Designing an antibody Fv against an Actinomycetes polyketide cyclase / dehydrase and lipid transport protein

The starting design pairs a VH and a VL domain: VH: QVQLVQSGAEVKKPGSSVKVSCKASGGTSFMPVIGWVRQAPGQGLEWVGSVITVFGIANYARKFQGRVTITADKSSNIAYMELTSLRFEDTAVYYCARHVSENEPDEDTVEYSFKEVWGQGTTVTVSS VL: QSALTQPPSASGSPGQSVTISCTGTYNDFGDYNYVSWYQQHAGKVPKLMIFEDSYRPSGVPDRFSGSKSGNTASLTVSGLQAEDEADYYCSSSNGRTFTQVFGGGTKLTVL

Its target is a polyketide cyclase / dehydrase and lipid transport protein, or one domain of it: MPLVVRTISLPVPAARAWDLIGDFAAVDRWMPGIDRLELRGGPPGTPEVERVVHSGGMEFVERLVAVDDAAMRMVYSMPDPPFPIAGHQATLAVTADPGGGCTVSWSARFEADDGVVEAVDEQMGTGAFQVGLDALAKWFDRAGRTS

A model of the two together, with the target as the first chain:
Amino acid sequence: MPLVVRTISLPVPAARAWDLIGDFAAVDRWMPGIDRLELRGGPPGTPEVERVVHSGGMEFVERLVAVDDAAMRMVYSMPDPPFPIAGHQATLAVTADPGGGCTVSWSARFEADDGVVEAVDEQMGTGAFQVGLDALAKWFDRAGRTS
Amino acid sequence: QVQLVQSGAEVKKPGSSVKVSCKASGGTSFMPVIGWVRQAPGQGLEWVGSVITVFGIANYARKFQGRVTITADKSSNIAYMELTSLRFEDTAVYYCARHVSENEPDEDTVEYSFKEVWGQGTTVTVSS
Amino acid sequence: QSALTQPPSASGSPGQSVTISCTGTYNDFGDYNYVSWYQQHAGKVPKLMIFEDSYRPSGVPDRFSGSKSGNTASLTVSGLQAEDEADYYCSSSNGRTFTQVFGGGTKLTVL
């Protein structure tokens, strides 16, 4: 089963990073490239809620599977992805580092034909996950300068 | 800034084929989609087809099904539209276009931004 | 697949409001379909004025507004100005299949 993973180290405590990214309903607060965000299907932040992410003329429906604030971990899926994939499940997690910073990990597992996996890794891993993680570094760097 | 630059004007005979290129430069976006739209002289806009560039997944207007092929070369950031069995009524300006999402959130603000970038157009003239 | 229906022309005087209609079928305006409006001045490439039924791209004045109800979308231009004289096209696009259909266009004249 293919796995796409991207990580970044941040010079902030893990709880600080989680306060920003752990809100499933507010991904547009930190993730660049979102034109519009809609919520449907339940109270924000609870399993079964869906976020409809509009980006680049495309619609990505993502369903919250689980959130564990104590573990700083979130799992979501795309029930009908615009990629040639099936069985998608993604995880966003924060781990405290020795010495006071944190590591953010954004990953996804899915089913795909072998010929498609590299393109999915490039788009999902590089084009979405890495872009978002790099933006987090900028977000906290700018916040540190202005506080 | 994202820019789309198209290949130059073409004069073609009926029954031949034309392949128009559209090169994207600047910017990054997740899963770029290139759309192709044409406009015959004095007429309205008409969608020809679109492609999800990184997967080569294309959809075409029914009118062009069987005569059009839309492809992309992600290594060069060039999309192509090829129209075969040309007719006089295929004389038009052919445009490529893509959506661009331009926002960078920060601690205190969320700004939504959406832009659509069009190529300059490629005039295709079908003449005997 | 049919074009969306627009009136061929519309007109208004400076400072007035004009509304341009765009009518399609249920399949043109169903789930996952979103209406856009384009302005095209003579000899220029089209410019997106409204996306996803009612949202304005950055830099488009708020006197341009869009709405959709049932199988009809509308573009309203308030505070009409001379530079608003152009051709206006609606389109419906599907955010999952990336298919699109345009209306026939409306020539807006500012009197």

All structures and binding effects here are computed, not measured. Numbering runs sequentially along each chain. Binder residues are marked VH or VL, and unmarked residues are the target's.

Initially, VH Phe30, VH Met31 and VH Phe55 rest on a largely hydrophobic surface including Met58, Phe60, Phe83 and Val120. CDR-H3 reaches along Arg29 to Asp35, while VL meets the charged Arg36, Glu59 and Asp80.

1. Q: Is VH Ile57Thr + VL Tyr32Arg a stronger or weaker binder than the starting design? A: Stronger, by prediction, and it becomes the running best. VL Arg32 keeps the tyrosine's contact with Glu59 and adds salt bridges to Glu59 and Asp80. Matching this acidic patch plausibly outweighs losing the contact between VH Ile57 and Pro84.

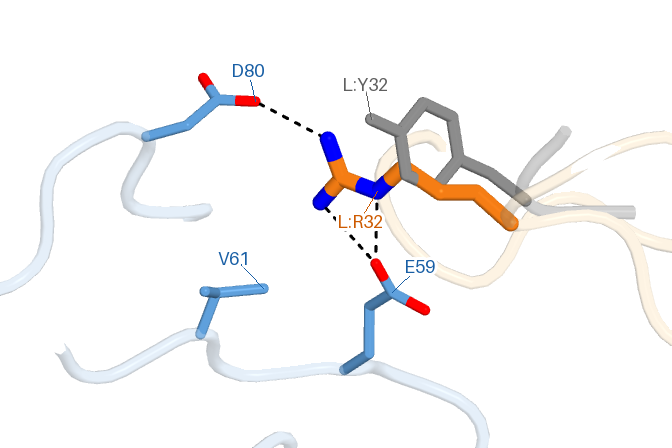
VL Tyr32Arg is shown with Glu59, Val61 and Asp80, the old side chain gray, the new one orange and target residues blue. Each close-up shows one of several predicted models, with close polar atoms joined by dashes; the text goes by what most predictions agree on, which may be fewer bonds.

2. Q: Would you expect VL Tyr34Thr + VL Tyr55Asn to destabilise the complex? A: No, it is predicted to be stabilised, and both replacements carry forward. VL Thr34 gives up a hydrogen bond to Glu59, while VL Asn55 trades packing against Arg36 for a hydrogen bond to Asp35's backbone. Smaller side chains may let CDR-L2 settle, since VL Asp53 now pairs with Arg36 and VL Phe51 meets Asp35.

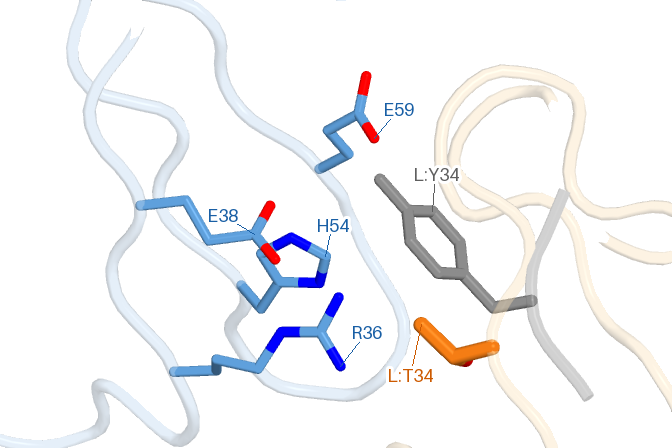
VL Tyr34Thr is shown with Arg36, His54 and Glu59.

3. Q: Does VH Phe30Tyr + VL Arg32Leu still hold onto the target as well as before? A: No, its predicted hold is far weaker. VH Phe30 touches Phe60, Phe83, Gln123, Gly127 and Ala128, whereas tyrosine keeps only Gly127, perhaps because its hydroxyl fits poorly. Uncharged VL Leu32 also forfeits the Glu59 salt bridge.

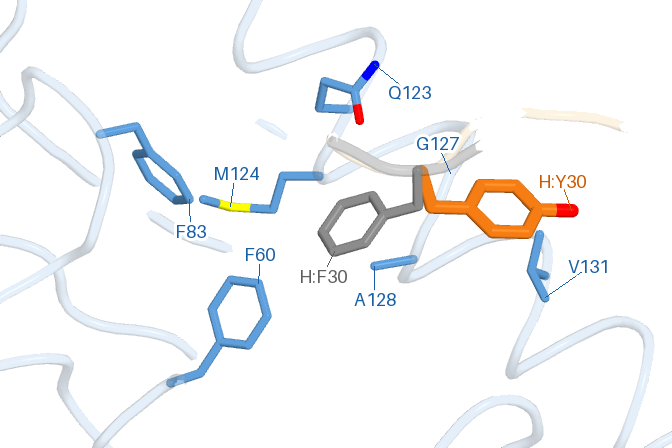
VH Phe30Tyr is shown with Phe60, Phe83 and Gly127.

4. Q: Which better describes VH Tyr112Ser + VL Gly95Pro: stronger than the running best, or weaker? A: Weaker, as modelled. Proline, which lacks an amide hydrogen, turns a backbone hydrogen bond with Glu59 into simple packing. That seems the likelier cause, since VH residue 112 only grazes Asp35 either way.

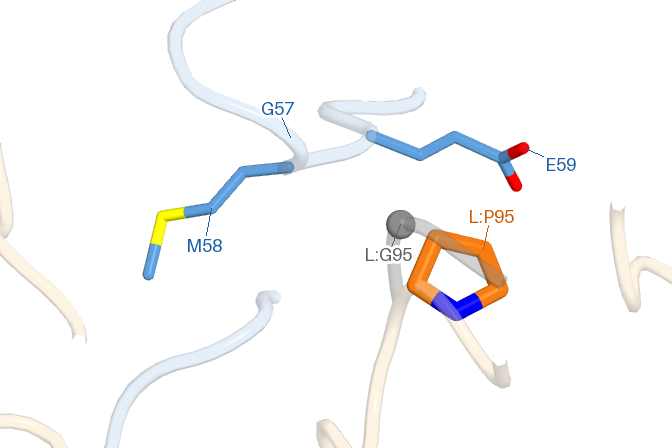
VL Gly95Pro is shown with Gly57, Met58 and Glu59.

5. Q: Is VL Ser93Thr + VL Arg96Lys predicted to bind more strongly? A: No, predicted binding is much weaker. Lysine preserves the Asp80 salt bridge, and VL residue 93 has no lasting target contact in either form. The contacts do not explain this loss.

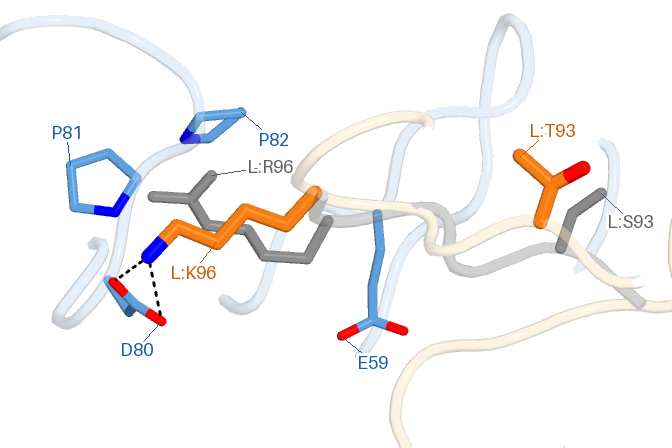
VL Ser93Thr + VL Arg96Lys is shown with Glu59, Asp80 and Pro82.

6. Q: Is VH His99Val + VH Tyr112Arg + VH Phe114Asp worth pursuing for binding? A: Yes, it is predicted to bind better, and all three carry forward. VH Val99 touches Gly56 and Gly57, where histidine in the running best reaches only Gly56. VH Asp114 drops a Gly56 contact, and VH Arg112 stays clear of the target. Less bulk may suit this glycine turn, as VH Ile52 gains Met58 and VH Ser101 gains Ser55, but no single replacement can be credited.

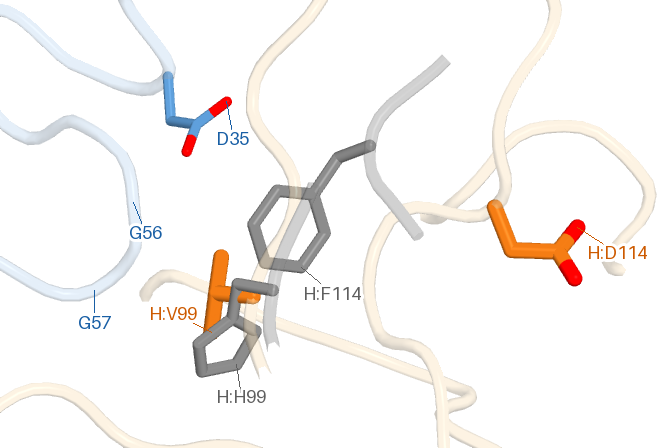
VH His99Val + VH Phe114Asp is shown with Asp35, Gly56 and Gly57.

7. Q: Is VH Ser101Thr + VL Asp53Tyr a stronger or weaker binder than the running best? A: Far weaker, by prediction. Neutral VL Tyr53 loses the Arg36 salt bridge. VH Thr101 keeps serine's hydrogen bonds to Asp35 and Gly56 but leaves Ser55. Its extra methyl may also shift the loop, since VH Asn103 loses Gly33.

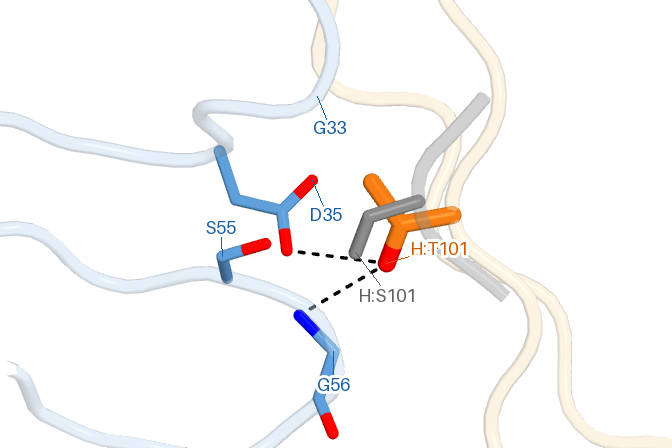
VH Ser101Thr is shown with Gly33, Asp35, Ser55 and Gly56.

8. Q: Would you expect VH Phe55Pro + VL Asp53Pro + VL Phe98Trp to destabilise the complex? A: Yes, the predicted destabilisation is large. VH Pro55 reaches only Val116, whereas phenylalanine covers Phe83, Pro84, Ala119 and Val120. VL Pro53 loses the Arg36 salt bridge. New packing by VL Trp98 against Met58 and Pro82 apparently cannot compensate.

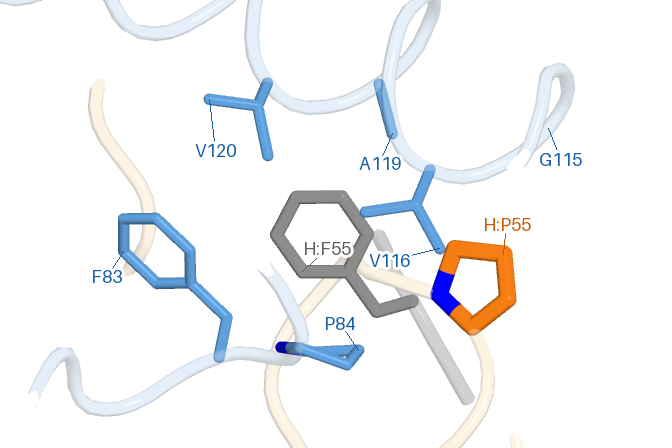
VH Phe55Pro is shown with Phe83, Pro84, Val116 and Val120.

9. Q: Does VH Val54Asn + VH Val99Tyr + VH Pro105Val hold on as well as the running best? A: No, its modelled hold is much poorer. VH Pro105 nestles against Arg29, Trp30, Met31 and Pro32, and valine loses them all. VH Asn54 only brushes Gln123, while VH Tyr99 retains Gly56 and Gly57. Proline's rigidity may help position CDR-H3.

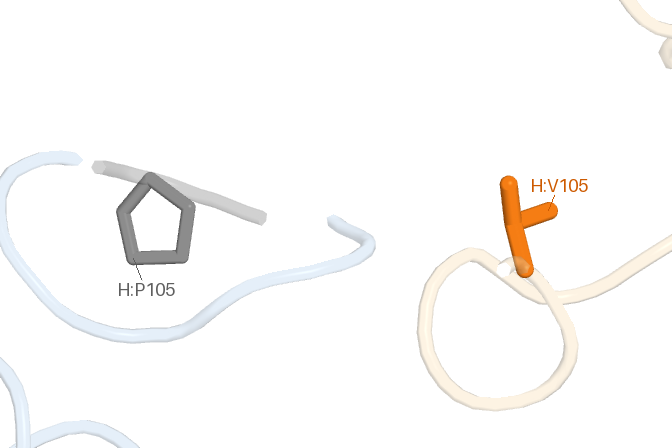
VH Pro105Val is shown with the old binder overlaid on the new pose and no target residue near enough to draw.

10. Q: Which better describes VH Phe30Trp + VL Arg96Tyr: a stronger binder or a weaker one? A: A weaker one, as computed. Tryptophan loses Phe60, Phe83 and Ala128, suggesting it is too bulky for that site. VL Tyr96 hydrogen-bonds to Asp80 and touches Pro82, but cannot supply arginine's charge.

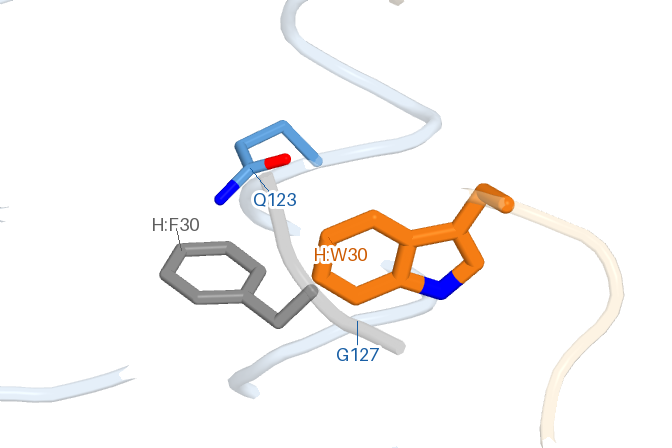
VH Phe30Trp is shown with Gln123 and Gly127, the old binder overlaid on the new pose.

11. Q: Is VH Phe30Leu + VL Phe51Leu predicted to bind more strongly? A: No, it is expected to bind far more weakly. VH Leu30 merely skims Gly127, and VL Leu51, in the framework, loses Asp35. Hydrophobicity alone seems a poor substitute for a flat ring at one or both sites.

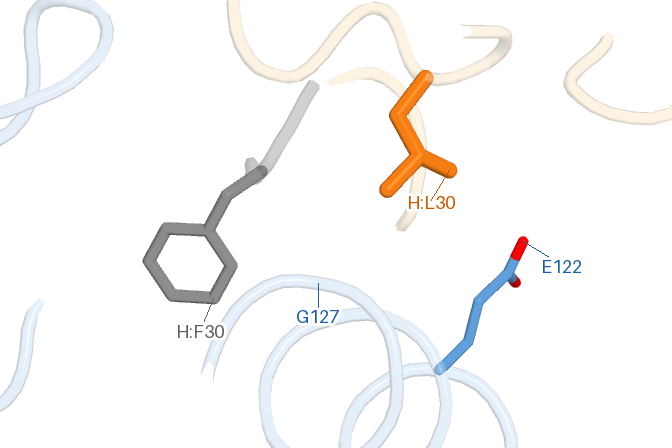
VH Phe30Leu is shown with Glu122 and Gly127, the old binder overlaid on the new pose.

12. Q: Is VH Phe55Tyr + VH Val99Lys worth pursuing for binding? A: No, its predicted binding is far worse. VH Tyr55 keeps the ring's contacts and adds a hydrogen bond to Gln123, and VH Lys99 still touches both glycines. The cost may lie nearby, where VH Phe30 loses Phe83, VH Met31 loses Pro82 and VH Ile52 loses Met58.

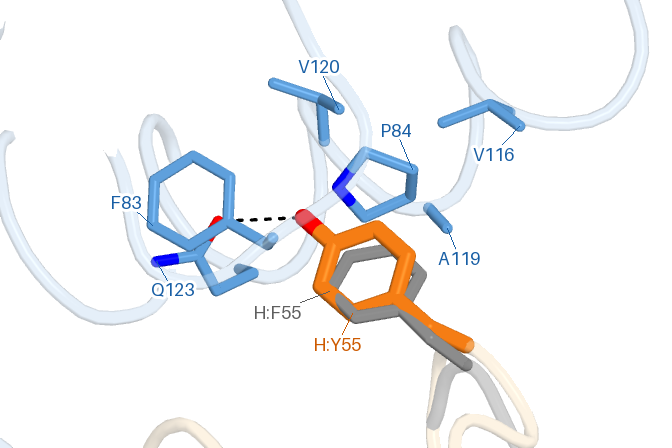
VH Phe55Tyr is shown with Phe83, Pro84, Val120 and Gln123.

13. Q: Is VH Ser29Tyr + VL Gly95Arg a stronger or weaker binder than the running best? A: Weaker, by prediction. VL Arg95 keeps the backbone bond to Glu59, adds a salt bridge there and hydrogen-bonds to His54. VH residue 29 remains marginal. These gains may be outweighed as VH Met31 leaves Phe60 and VH Val33 leaves Met58.

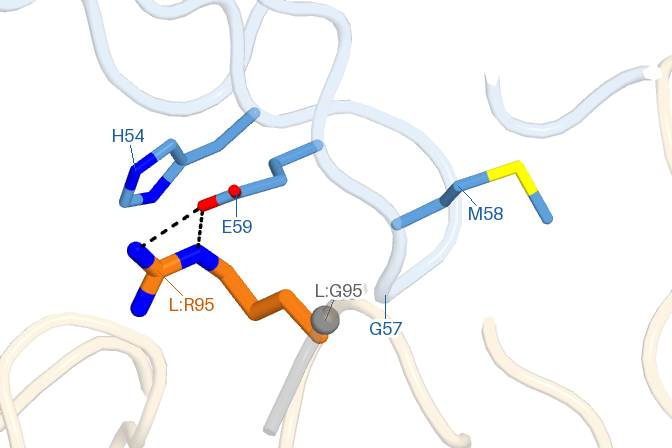
VL Gly95Arg is shown with His54, Met58 and Glu59.

14. Q: Would you expect VH Phe30Tyr + VH Val33Gly to destabilise the complex? A: Yes, and greatly, as modelled. Tyrosine again misses Phe60 and Phe83, lying against Glu122 and Gly127. Glycine removes the side chain that touches Met58, and VH Met31 loses Met58, Phe60 and Pro82, suggesting that CDR-H1 slips out of place.

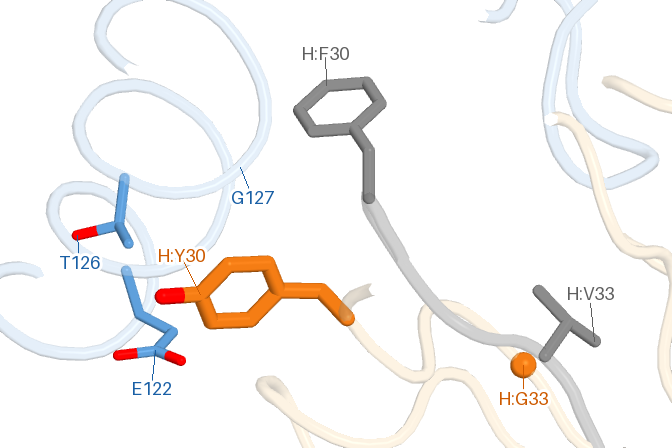
VH Phe30Tyr + VH Val33Gly is shown with Glu122, Thr126 and Gly127, the old binder overlaid on the new pose.

15. Q: Does VH Val99His + VH Asn103Gln + VL Arg96Lys hold on as well as the running best? A: No, it is predicted to hold less well. Glutamine, perhaps too long, loses asparagine's hydrogen bonds to the Gly33 and Ile34 backbone, and VH Ser101 loses its bond to Asp35. VH His99 retains both glycines, and VL Lys96 keeps Asp80 but leaves Glu59.

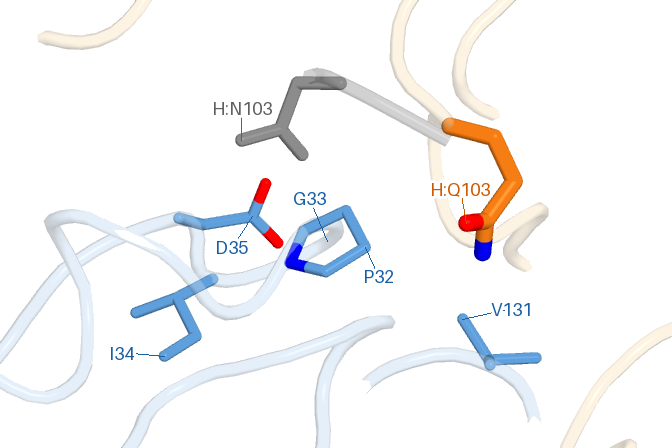
VH Asn103Gln is shown with Pro32, Gly33, Ile34 and Val131.

16. Q: Which better describes VH Val99His + VL Arg96Asn: a stronger binder or a weaker one? A: A weaker one, as computed. VL Asn96 exchanges the Asp80 salt bridge for a hydrogen bond to that residue's backbone. VH His99 keeps both glycines, yet CDR-H1 loses some hydrophobic packing. Either the lost charge or the bulkier histidine could be responsible.

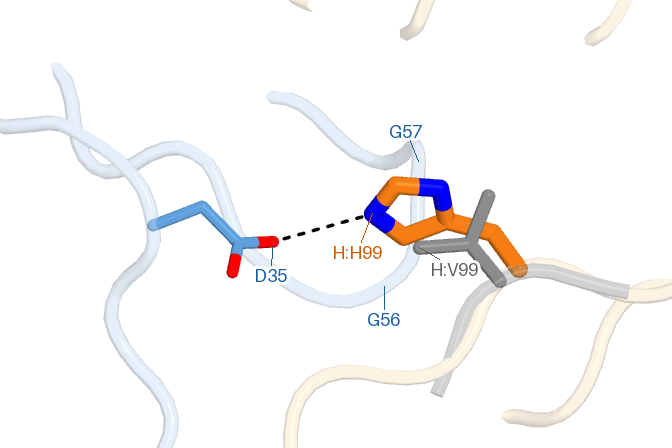
VH Val99His is shown with Asp35, Gly56 and Gly57.

The overall best is candidate 6, which includes the replacements of candidates 1 and 2: VH: QVQLVQSGAEVKKPGSSVKVSCKASGGTSFMPVIGWVRQAPGQGLEWVGSVITVFGTANYARKFQGRVTITADKSSNIAYMELTSLRFEDTAVYYCARVVSENEPDEDTVERSDKEVWGQGTTVTVSS VL: QSALTQPPSASGSPGQSVTISCTGTYNDFGDRNTVSWYQQHAGKVPKLMIFEDSNRPSGVPDRFSGSKSGNTASLTVSGLQAEDEADYYCSSSNGRTFTQVFGGGTKLTVL

It is predicted to bind far better than the starting design, with a confidently modelled interface.

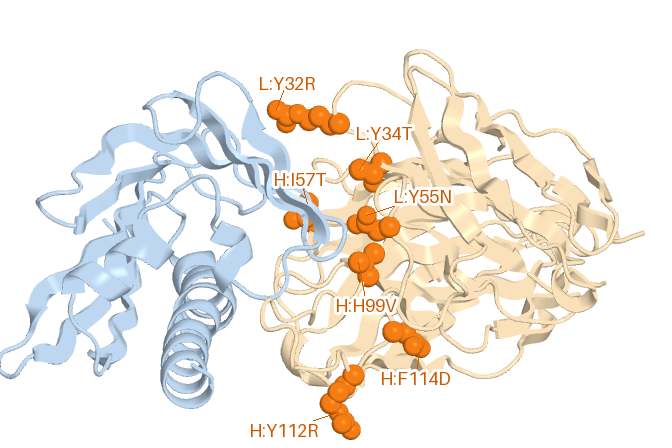
The whole final complex shows the target in pale blue, the binder in pale orange and the side chains changed from the start as orange spheres.

Every candidate combines replacements, so preferences at single positions are inferences. The predictions favor a hydrophobic centre, with VH Phe30, VH Met31, VH Val33 and VH Phe55 covering Met58, Phe60, Phe83 and the helix around Val120. In CDR-H3, they favor compact VH Val99 at the glycine turn, short polar VH Ser101 and VH Asn103 along Gly33 to Asp35, and rigid VH Pro105. Acidic VH Glu104 and VH Asp106, never varied, pair with Lys138 and Arg142.

From VL, the predictions favor complementary charge: VL Arg32 and VL Arg96 facing Glu59 and Asp80, and VL Glu52 and VL Asp53 facing Arg36. They also favor small polar residues at VL 34 and VL 55, and glycine at VL 95. They argue against altering either VH phenylalanine, removing salt bridges, enlarging the snug CDR-H3 residues, or gaining polar contacts at the expense of hydrophobic packing.